# Mutating a minibinder against an NADH:ubiquinone oxidoreductase intermediate-associated protein 30 domain

The target is the NADH:ubiquinone oxidoreductase intermediate-associated protein 30 domain-containing protein from Pseudomonadota.

Target sequence: MHYIRQLLWSSCLSLGLIASSMAEESMMIDKFDAQPELRWKYFSDQVMGGVSQGRAEFEAEQGAPVVRLSGQVSTANNGGFIQIRRDIAKGSVDSATGVYLTVRGNGQLYYLHLRTSRSLMPWQYYQASFQTSEQWQTIQLPLSAFERSSSWLSKSPKASSLRNLGIVAFGRDHIADLEIAEIGFY

Starting minibinder: QKKKKKKKFDDEDEEYRENQRRIQRQNEKLEKLYMKMMSGDDDDDDDDDDDEILELFQKYMKFYFLYNQ

In silico complex, binder last:
Amino acid sequence: MHYIRQLLWSSCLSLGLIASSMAEESMMIDKFDAQPELRWKYFSDQVMGGVSQGRAEFEAEQGAPVVRLSGQVSTANNGGFIQIRRDIAKGSVDSATGVYLTVRGNGQLYYLHLRTSRSLMPWQYYQASFQTSEQWQTIQLPLSAFERSSSWLSKSPKASSLRNLGIVAFGRDHIADLEIAEIGFY
Amino acid sequence: QKKKKKKKFDDEDEEYRENQRRIQRQNEKLEKLYMKMMSGDDDDDDDDDDDEILELFQKYMKFYFLYNQ
Repeated sequence: MHYIRQLLWSSCLSLGLIASSMAEESMMIDKFDAQPELRWKYFSDQVMGGVSQGRAEFEAEQGAPVVRLSGQVSTANNGGFIQIRRDIAKGSVDSATGVYLTVRGNGQLYYLHLRTSRSLMPWQYYQASFQTSEQWQTIQLPLSAFERSSSWLSKSPKASSLRNLGIVAFGRDHIADLEIAEIGFY
Repeated sequence: QKKKKKKKFDDEDEEYRENQRRIQRQNEKLEKLYMKMMSGDDDDDDDDDDDEILELFQKYMKFYFLYNQ
């Protein structure tokens, strides 16, 4: 059985084109290509009675896919967010030490939310903030910079336990407008 | 302009940090209610002690059941 698995890996590599590219990327990268609306879900605080108004638009910028998250965030009615979220496949980021994203925006502060297999309820997440400017920039956020929202969670997120990633305009009244061209783990 | 940008970048000024602390305290209260519910404690004295947190907890539970996947 062990040698049969090794042989299958060799066969994938000999076909080379697609399998070798996929096999070499042990860590998730999302460039918002290949129907990103099927993996990225938009949510606002309206799902819990809030009043924020926003949307996610999957667009092309000079021929390259991007996502734009925009809207008006309001903390009224115990709300205060708009976001997009996607799942992290188990095993896809086990060696990660951080998250990176290529982003531009309107100068506001935004957040990444990470959820793990221990994050059972919506308020149980890790977060790290990032600043935007009108220029595209790549920002790196080490996992150690993420802070837990609840003592239910371990102090820092463990990469092998990651299950969900969110890009969030959060926690205060503001106008959100940001575009993301790529997000991944490193 | 630099002063204004530094204060804006620092949106960690006391008001900003206080908002984050308030959210964290709210999350801790939600966690306590969740732990009570999960332990099977039928009741306690959770009468009027944070009606707003009880309402928020119910909203989160509704959200969880709608988007649990």

Every structure here is a computer prediction, and every outcome is calculated from the modelled interface rather than measured.

## 1. Tyr64 to glutamine

Q: What does glutamine in place of Tyr64 do on the binder's second helix?

A: Predicted binding is essentially unchanged, so the starting design remains the parent, the best so far and the base for the next candidate. Like tyrosine, glutamine lies against the target's Met121 and Pro122. It adds a hydrogen bond to the backbone of target Leu120, with no clear payoff.

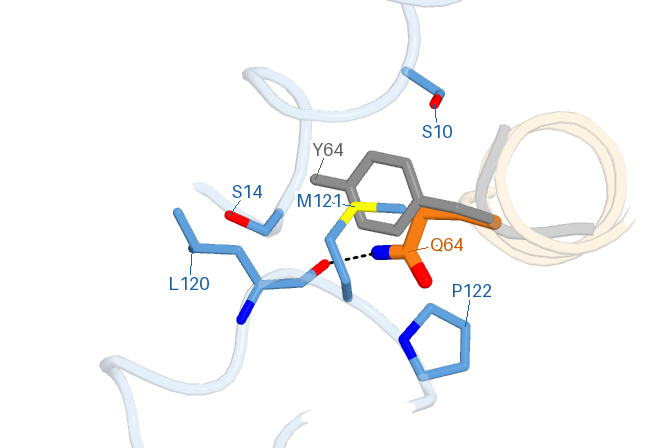
Glutamine (orange) in place of Tyr64 (gray), with target residues in blue, including Leu120, Met121 and Pro122. These views use one predicted model apiece and draw its polar contacts as dashes; only those that persist from model to model count as bonds in the text.

## 2. Tyr16 to glutamate

Q: How does glutamate in place of Tyr16, on the first helix, fare?

A: The calculation favors it, and this candidate becomes the parent. Tyrosine only rests against target Leu109. Glutamate keeps that contact while forming a hydrogen bond to the target's Tyr111 and a salt bridge with its Arg172, so an acid seems to make better use of these polar neighbors. Elsewhere, binder Lys59 gains a hydrogen bond to the backbone of target Asn77.

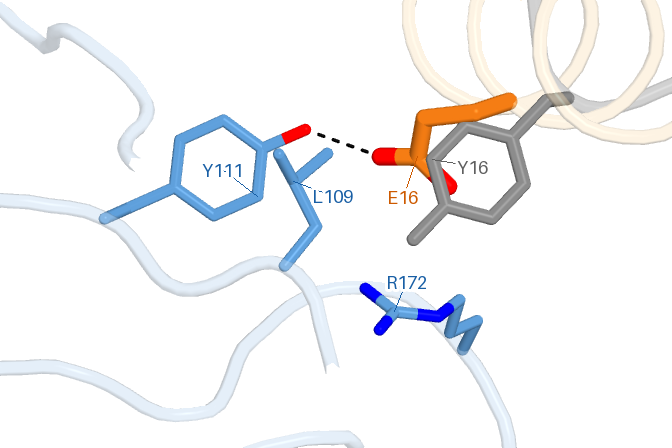
Glutamate in place of Tyr16, beside target Leu109, Tyr111 and Arg172.

## 3. Phe63 to tryptophan

Q: What happens with tryptophan in place of Phe63, on the second helix?

A: Predicted binding is improved, and the mutation is carried forward. In the parent, phenylalanine contacts the target's Val47 and Pro122. Tryptophan also reaches Phe43, Met48 and Phe81, suggesting that its double ring covers this hydrophobic patch more fully. Binder Glu28 also picks up a contact with target Ser150, and binder Lys59 a hydrogen bond to target Asn78.

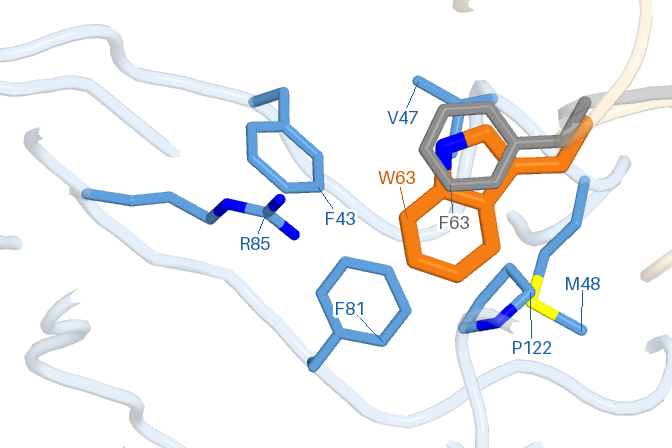
Tryptophan in place of Phe63, among target Phe43, Val47, Met48, Phe81 and Pro122.

## 4. Phe57 to valine

Q: And valine in place of Phe57, on the same helix?

A: This is expected to hurt binding badly. Phenylalanine leans on target Trp123, whereas valine makes no lasting contact with the target, probably because it is too short. The hydrogen bond from binder Lys59 to target Asn78 disappears too.

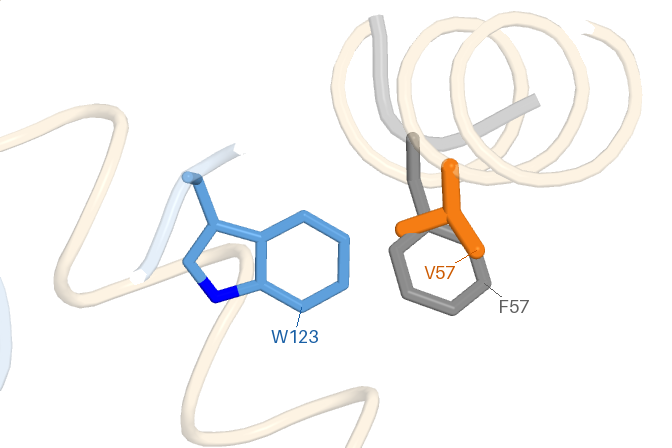
Valine in place of Phe57, with target Trp123.

## 5. Tyr60 to tryptophan

Q: What comes of tryptophan in place of Tyr60, one turn along?

A: The calculation strongly disfavors it. Tryptophan keeps tyrosine's contacts with target Met48, Pro122 and Trp123 and adds Val47 and Phe81. On the first helix, however, Asn27 and Glu28 lose contacts with the target loop from Ser149 to Ser151, including two hydrogen bonds to its backbone. The larger ring may shift how the whole binder sits.

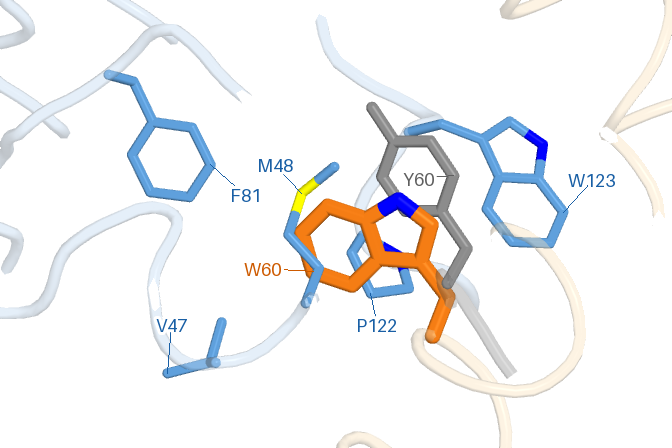
Tryptophan in place of Tyr60, with target Val47, Met48, Phe81, Pro122 and Trp123.

## 6. Leu56 to phenylalanine

Q: How about phenylalanine in place of Leu56, also on the second helix?

A: Predicted binding is greatly reduced. Leucine touches target Asn78, and phenylalanine reaches Met48 as well. Although new hydrogen bonds form elsewhere, binder Asn19 and Asn27 lose theirs to the target backbone at Gly171 and Ser149, and Glu28 leaves target Ser150. Again, added bulk appears to disturb the other helix.

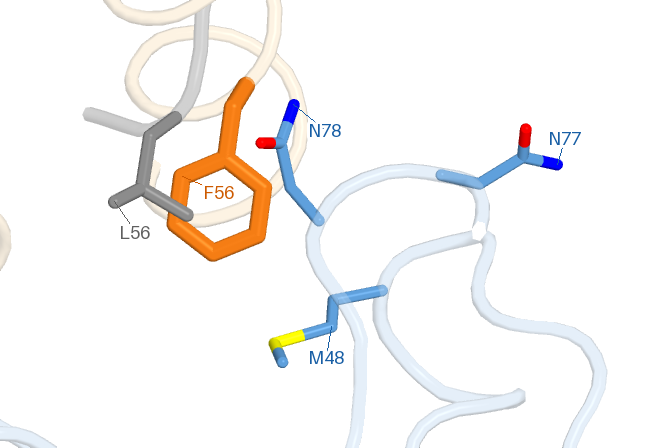
Phenylalanine in place of Leu56, near target Met48, Asn77 and Asn78.

## 7. Leu30 to tryptophan

Q: What does tryptophan in place of Leu30 do on the first helix?

A: It is predicted to diminish binding sharply. Leucine sits against target Trp123, while tryptophan spans both Trp123 and Met48. The binder gains some contacts elsewhere but gives up the same Asn19, Asn27 and Glu28 contacts as in the previous candidate, which suggests that the ring fits only if the interface rearranges.

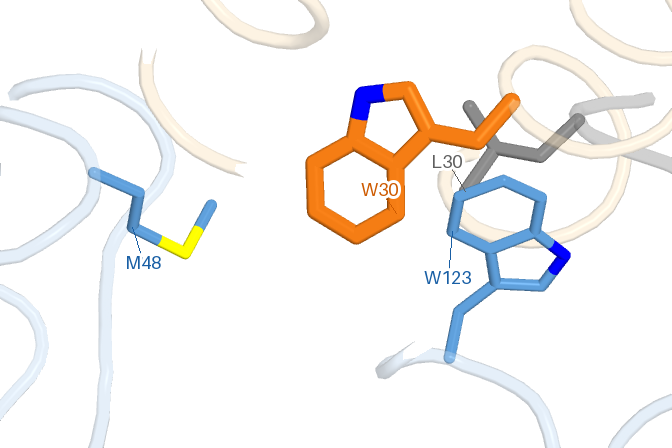
Tryptophan in place of Leu30, with target Met48 and Trp123.

## 8. Tyr60 to methionine

Q: What is the effect of methionine in place of Tyr60?

A: Predicted binding is reduced, though less than with tryptophan. Methionine retains the contacts with target Met48, Pro122 and Trp123, yet the same links to the Ser149 to Ser151 loop are lost. Excess size cannot explain both results, so tyrosine's particular shape may be what seats the binder.

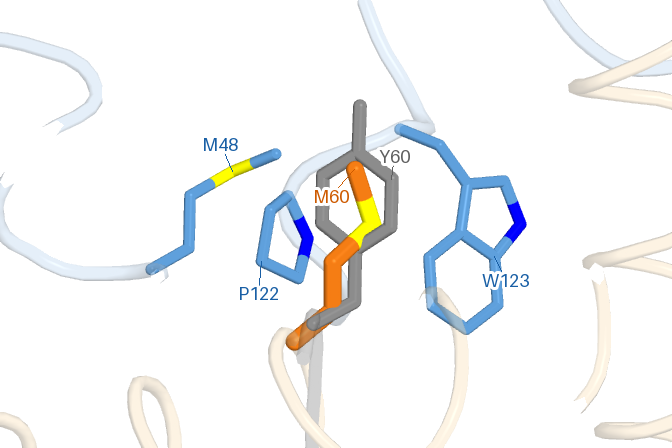
Methionine in place of Tyr60, against target Met48, Pro122 and Trp123.

## 9. Ile23 to threonine

Q: How does the first helix take threonine in place of Ile23?

A: The mutation is heavily disfavored by the calculation. Isoleucine nestles against the target's Phe170 and Gly171. The model cannot place threonine reliably, so its contacts are unknown, but a smaller, more polar side chain plausibly weakens a hydrophobic anchor.

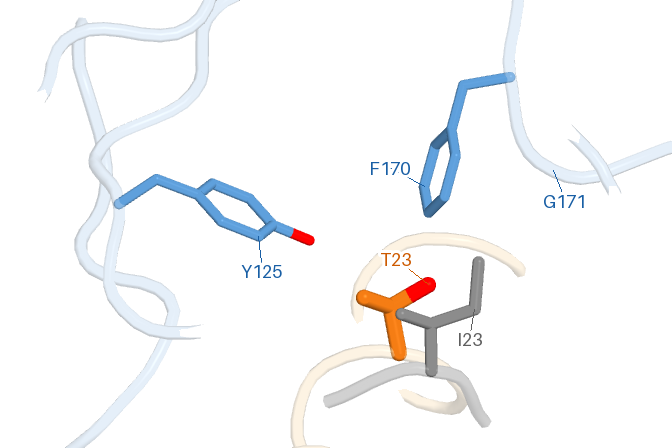
Threonine in place of Ile23, near target Tyr125, Phe170 and Gly171.

## 10. Lys59 to tyrosine

Q: What about tyrosine in place of Lys59, on the second helix?

A: Predicted binding falls steeply. Lysine lies along target Met48 and hydrogen-bonds to Asn78 and the backbone of Asn77. Tyrosine touches target Met48 and Gly49 but makes neither bond, and binder Asn19, Asn27 and Glu28 lose contacts too. A flexible chain with an amine tip seems better suited to this loop than a rigid ring.

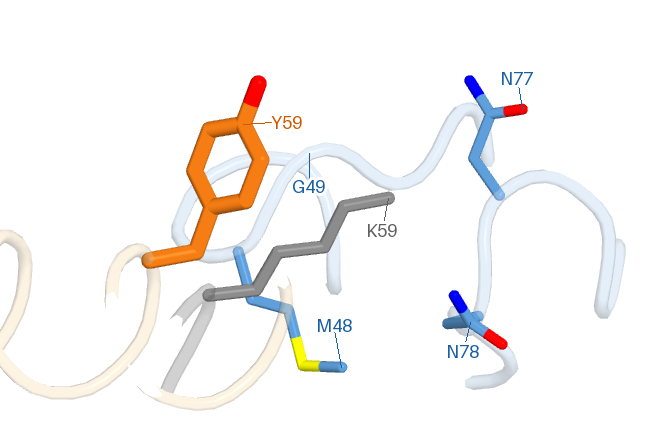
Tyrosine in place of Lys59, with target Met48, Gly49, Asn77 and Asn78.

## 11. Glu31 to aspartate

Q: What follows from aspartate in place of Glu31, on the first helix?

A: It is predicted to boost binding, and joins Glu16 and Trp63 in the parent. Aspartate preserves the hydrogen bonds to target Trp123, Gln124 and Ser150 while shedding glutamate's packing against Ser150 and Trp152. Nearby, binder Glu28 settles against target Ser151, and Asn27 loses a hydrogen bond to target Tyr125. The contacts alone do not explain the gain, though a shorter chain may hold the same bonds with less strain.

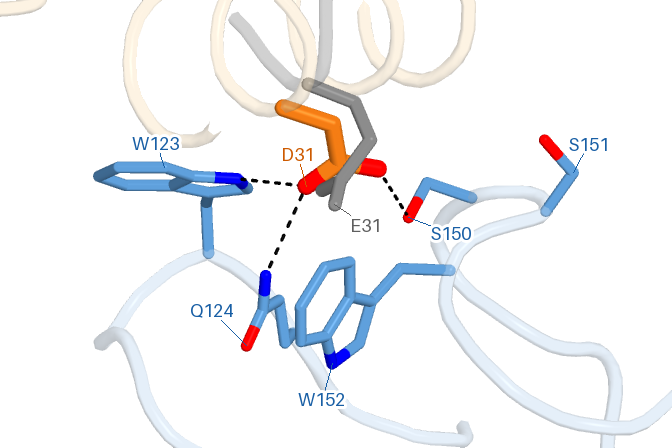
Aspartate in place of Glu31, among target Trp123, Gln124, Ser150 and Trp152.

## 12. Tyr64 to leucine

Q: How does leucine in place of Tyr64 compare with the parent?

A: The calculation has no real preference, so tyrosine stays. Leucine keeps the contact with target Met121 but loses Pro122, while binder Met61 gains one with target Trp123. A ring appears dispensable here.

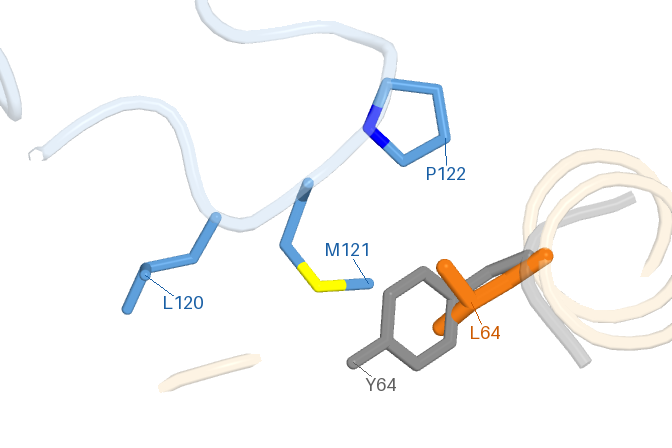
Leucine in place of Tyr64, beside target Leu120, Met121 and Pro122.

## 13. Glu28 to histidine

Q: What does histidine in place of Glu28 do on the first helix?

A: Predicted binding is about the same, and the parent stands. Both side chains rest on target Ser150 and Ser151, but histidine lacks glutamate's hydrogen bonds to Ser151. New contacts may compensate, including a hydrogen bond from binder Gln24 to the backbone of target Arg148.

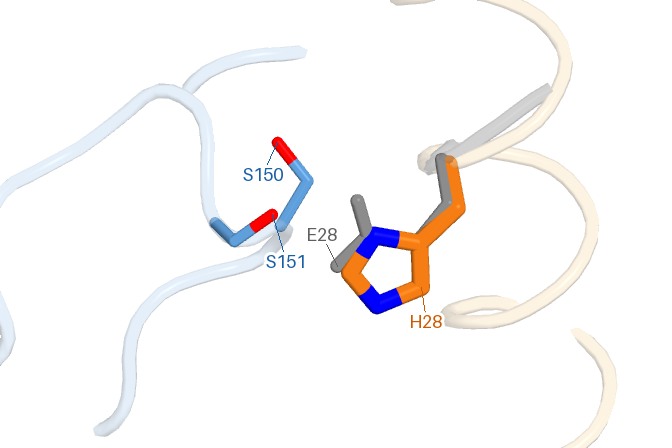
Histidine in place of Glu28, with target Ser150 and Ser151.

## 14. Gln20 to valine

Q: And valine in place of Gln20, on the same helix?

A: It is expected neither to help nor to hurt, and is not kept. Glutamine hydrogen-bonds to target Tyr111 and Gln127, which valine only grazes, and the bond from binder Gln24 to target Arg148 appears again. Glutamine's bonds may be worth little overall, since polar groups can also bond to water.

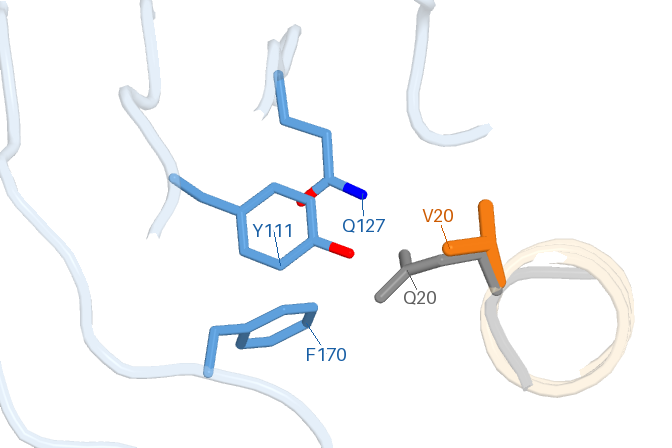
Valine in place of Gln20, near target Tyr111, Gln127 and Phe170.

## 15. Glu55 to leucine

Q: What happens with leucine in place of Glu55, on the second helix?

A: Predicted binding hardly moves, so glutamate remains. Either side chain merely brushes target Asn78, which probably leaves its chemistry with little influence.

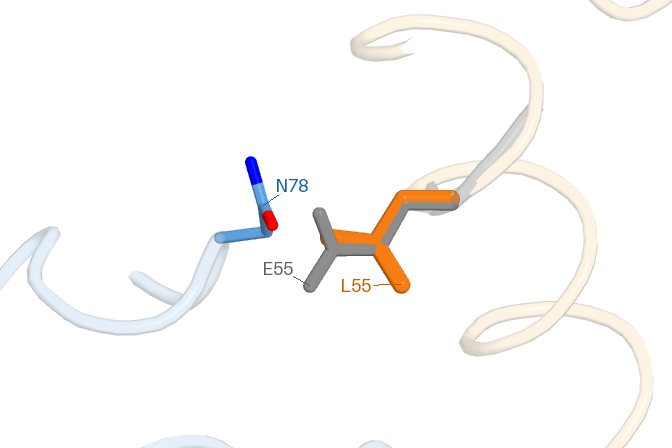
Leucine in place of Glu55, near target Asn78.

## 16. Asp31 to serine

Q: How does serine in place of Asp31 fare?

A: The calculation disfavors it. Serine still hydrogen-bonds to target Trp123 and Ser150 and touches Trp152, but the bond to Gln124 is gone. Extra contacts from binder Asn27 do not make up the difference. Across the three residues tried here, a short side chain that still bonds to all three partners seems to fit best.

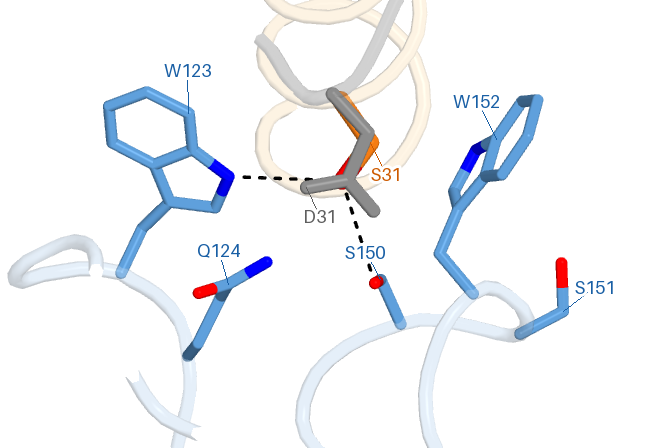
Serine in place of Asp31, among target Trp123, Gln124, Ser150 and Trp152.

## 17. Tyr64 to glutamate

Q: What is the effect of glutamate in place of Tyr64?

A: Predicted binding is effectively unchanged, and the parent is retained. Glutamate lies against target Met121 and Pro122 as tyrosine does, so this position apparently tolerates even a charge.

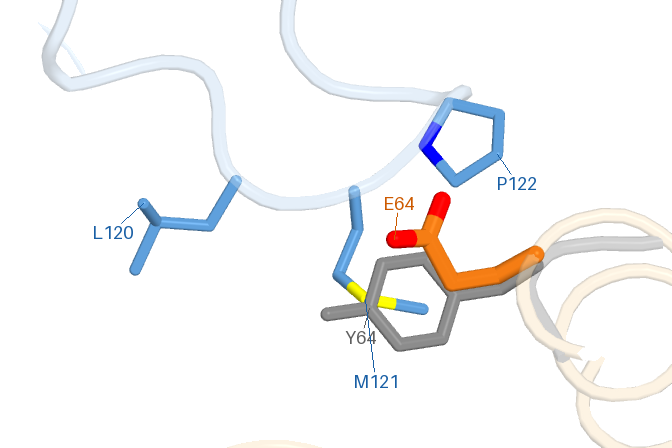
Glutamate in place of Tyr64, beside target Leu120, Met121 and Pro122.

## What this target wants from a binder

The best design is candidate 11, which carries glutamate in place of Tyr16, aspartate in place of Glu31 and tryptophan in place of Phe63. Its predicted binding is greatly improved over the start, and its interface is modelled with confidence.

Final minibinder: QKKKKKKKFDDEDEEERENQRRIQRQNEKLDKLYMKMMSGDDDDDDDDDDDEILELFQKYMKWYFLYNQ

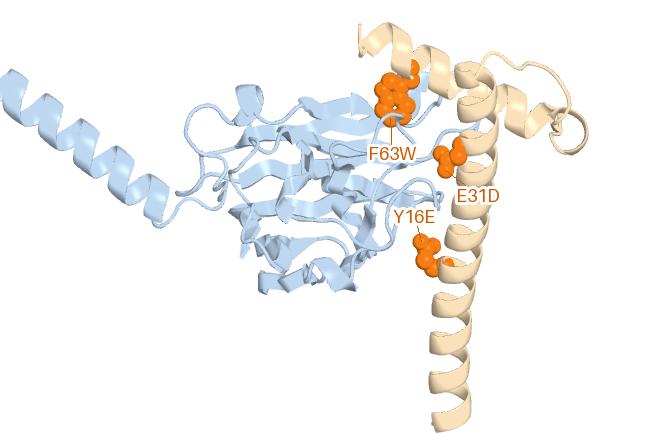
The final complex, with the target in pale blue, the binder in pale orange and the mutated side chains Glu16, Asp31 and Trp63 as orange spheres.

The predictions favor a closely fitted hydrophobic center around the target's Met48, Pro122 and Trp123. On the binder, that means leucine at 30, phenylalanine at 57 and tyrosine at 60, with tryptophan at 63 extending over target Phe43, Val47 and Phe81. Isoleucine at 23 covers a separate nonpolar spot at target Phe170.

Around that center, they favor polar side chains of suitable reach: aspartate at 31 for target Trp123, Gln124 and Ser150, lysine at 59 for target Asn77 and Asn78, and glutamate at 16 for target Tyr111. The salt bridge first seen with Glu16 is not among the final model's contacts. Binder positions 20, 28, 55 and 64 tolerate the mutations tried.

The calculations argue against smaller side chains at 23 and 57, serine at 31, aromatic rings at 30, 56 and 59, and either replacement tried for Tyr60. Among the bulkier rings tested, only Trp63 is expected to help. Those at 30, 56, 59 and 60 each touch something new but loosen the first helix's modelled hold on the target loop around Ser149 and Ser150.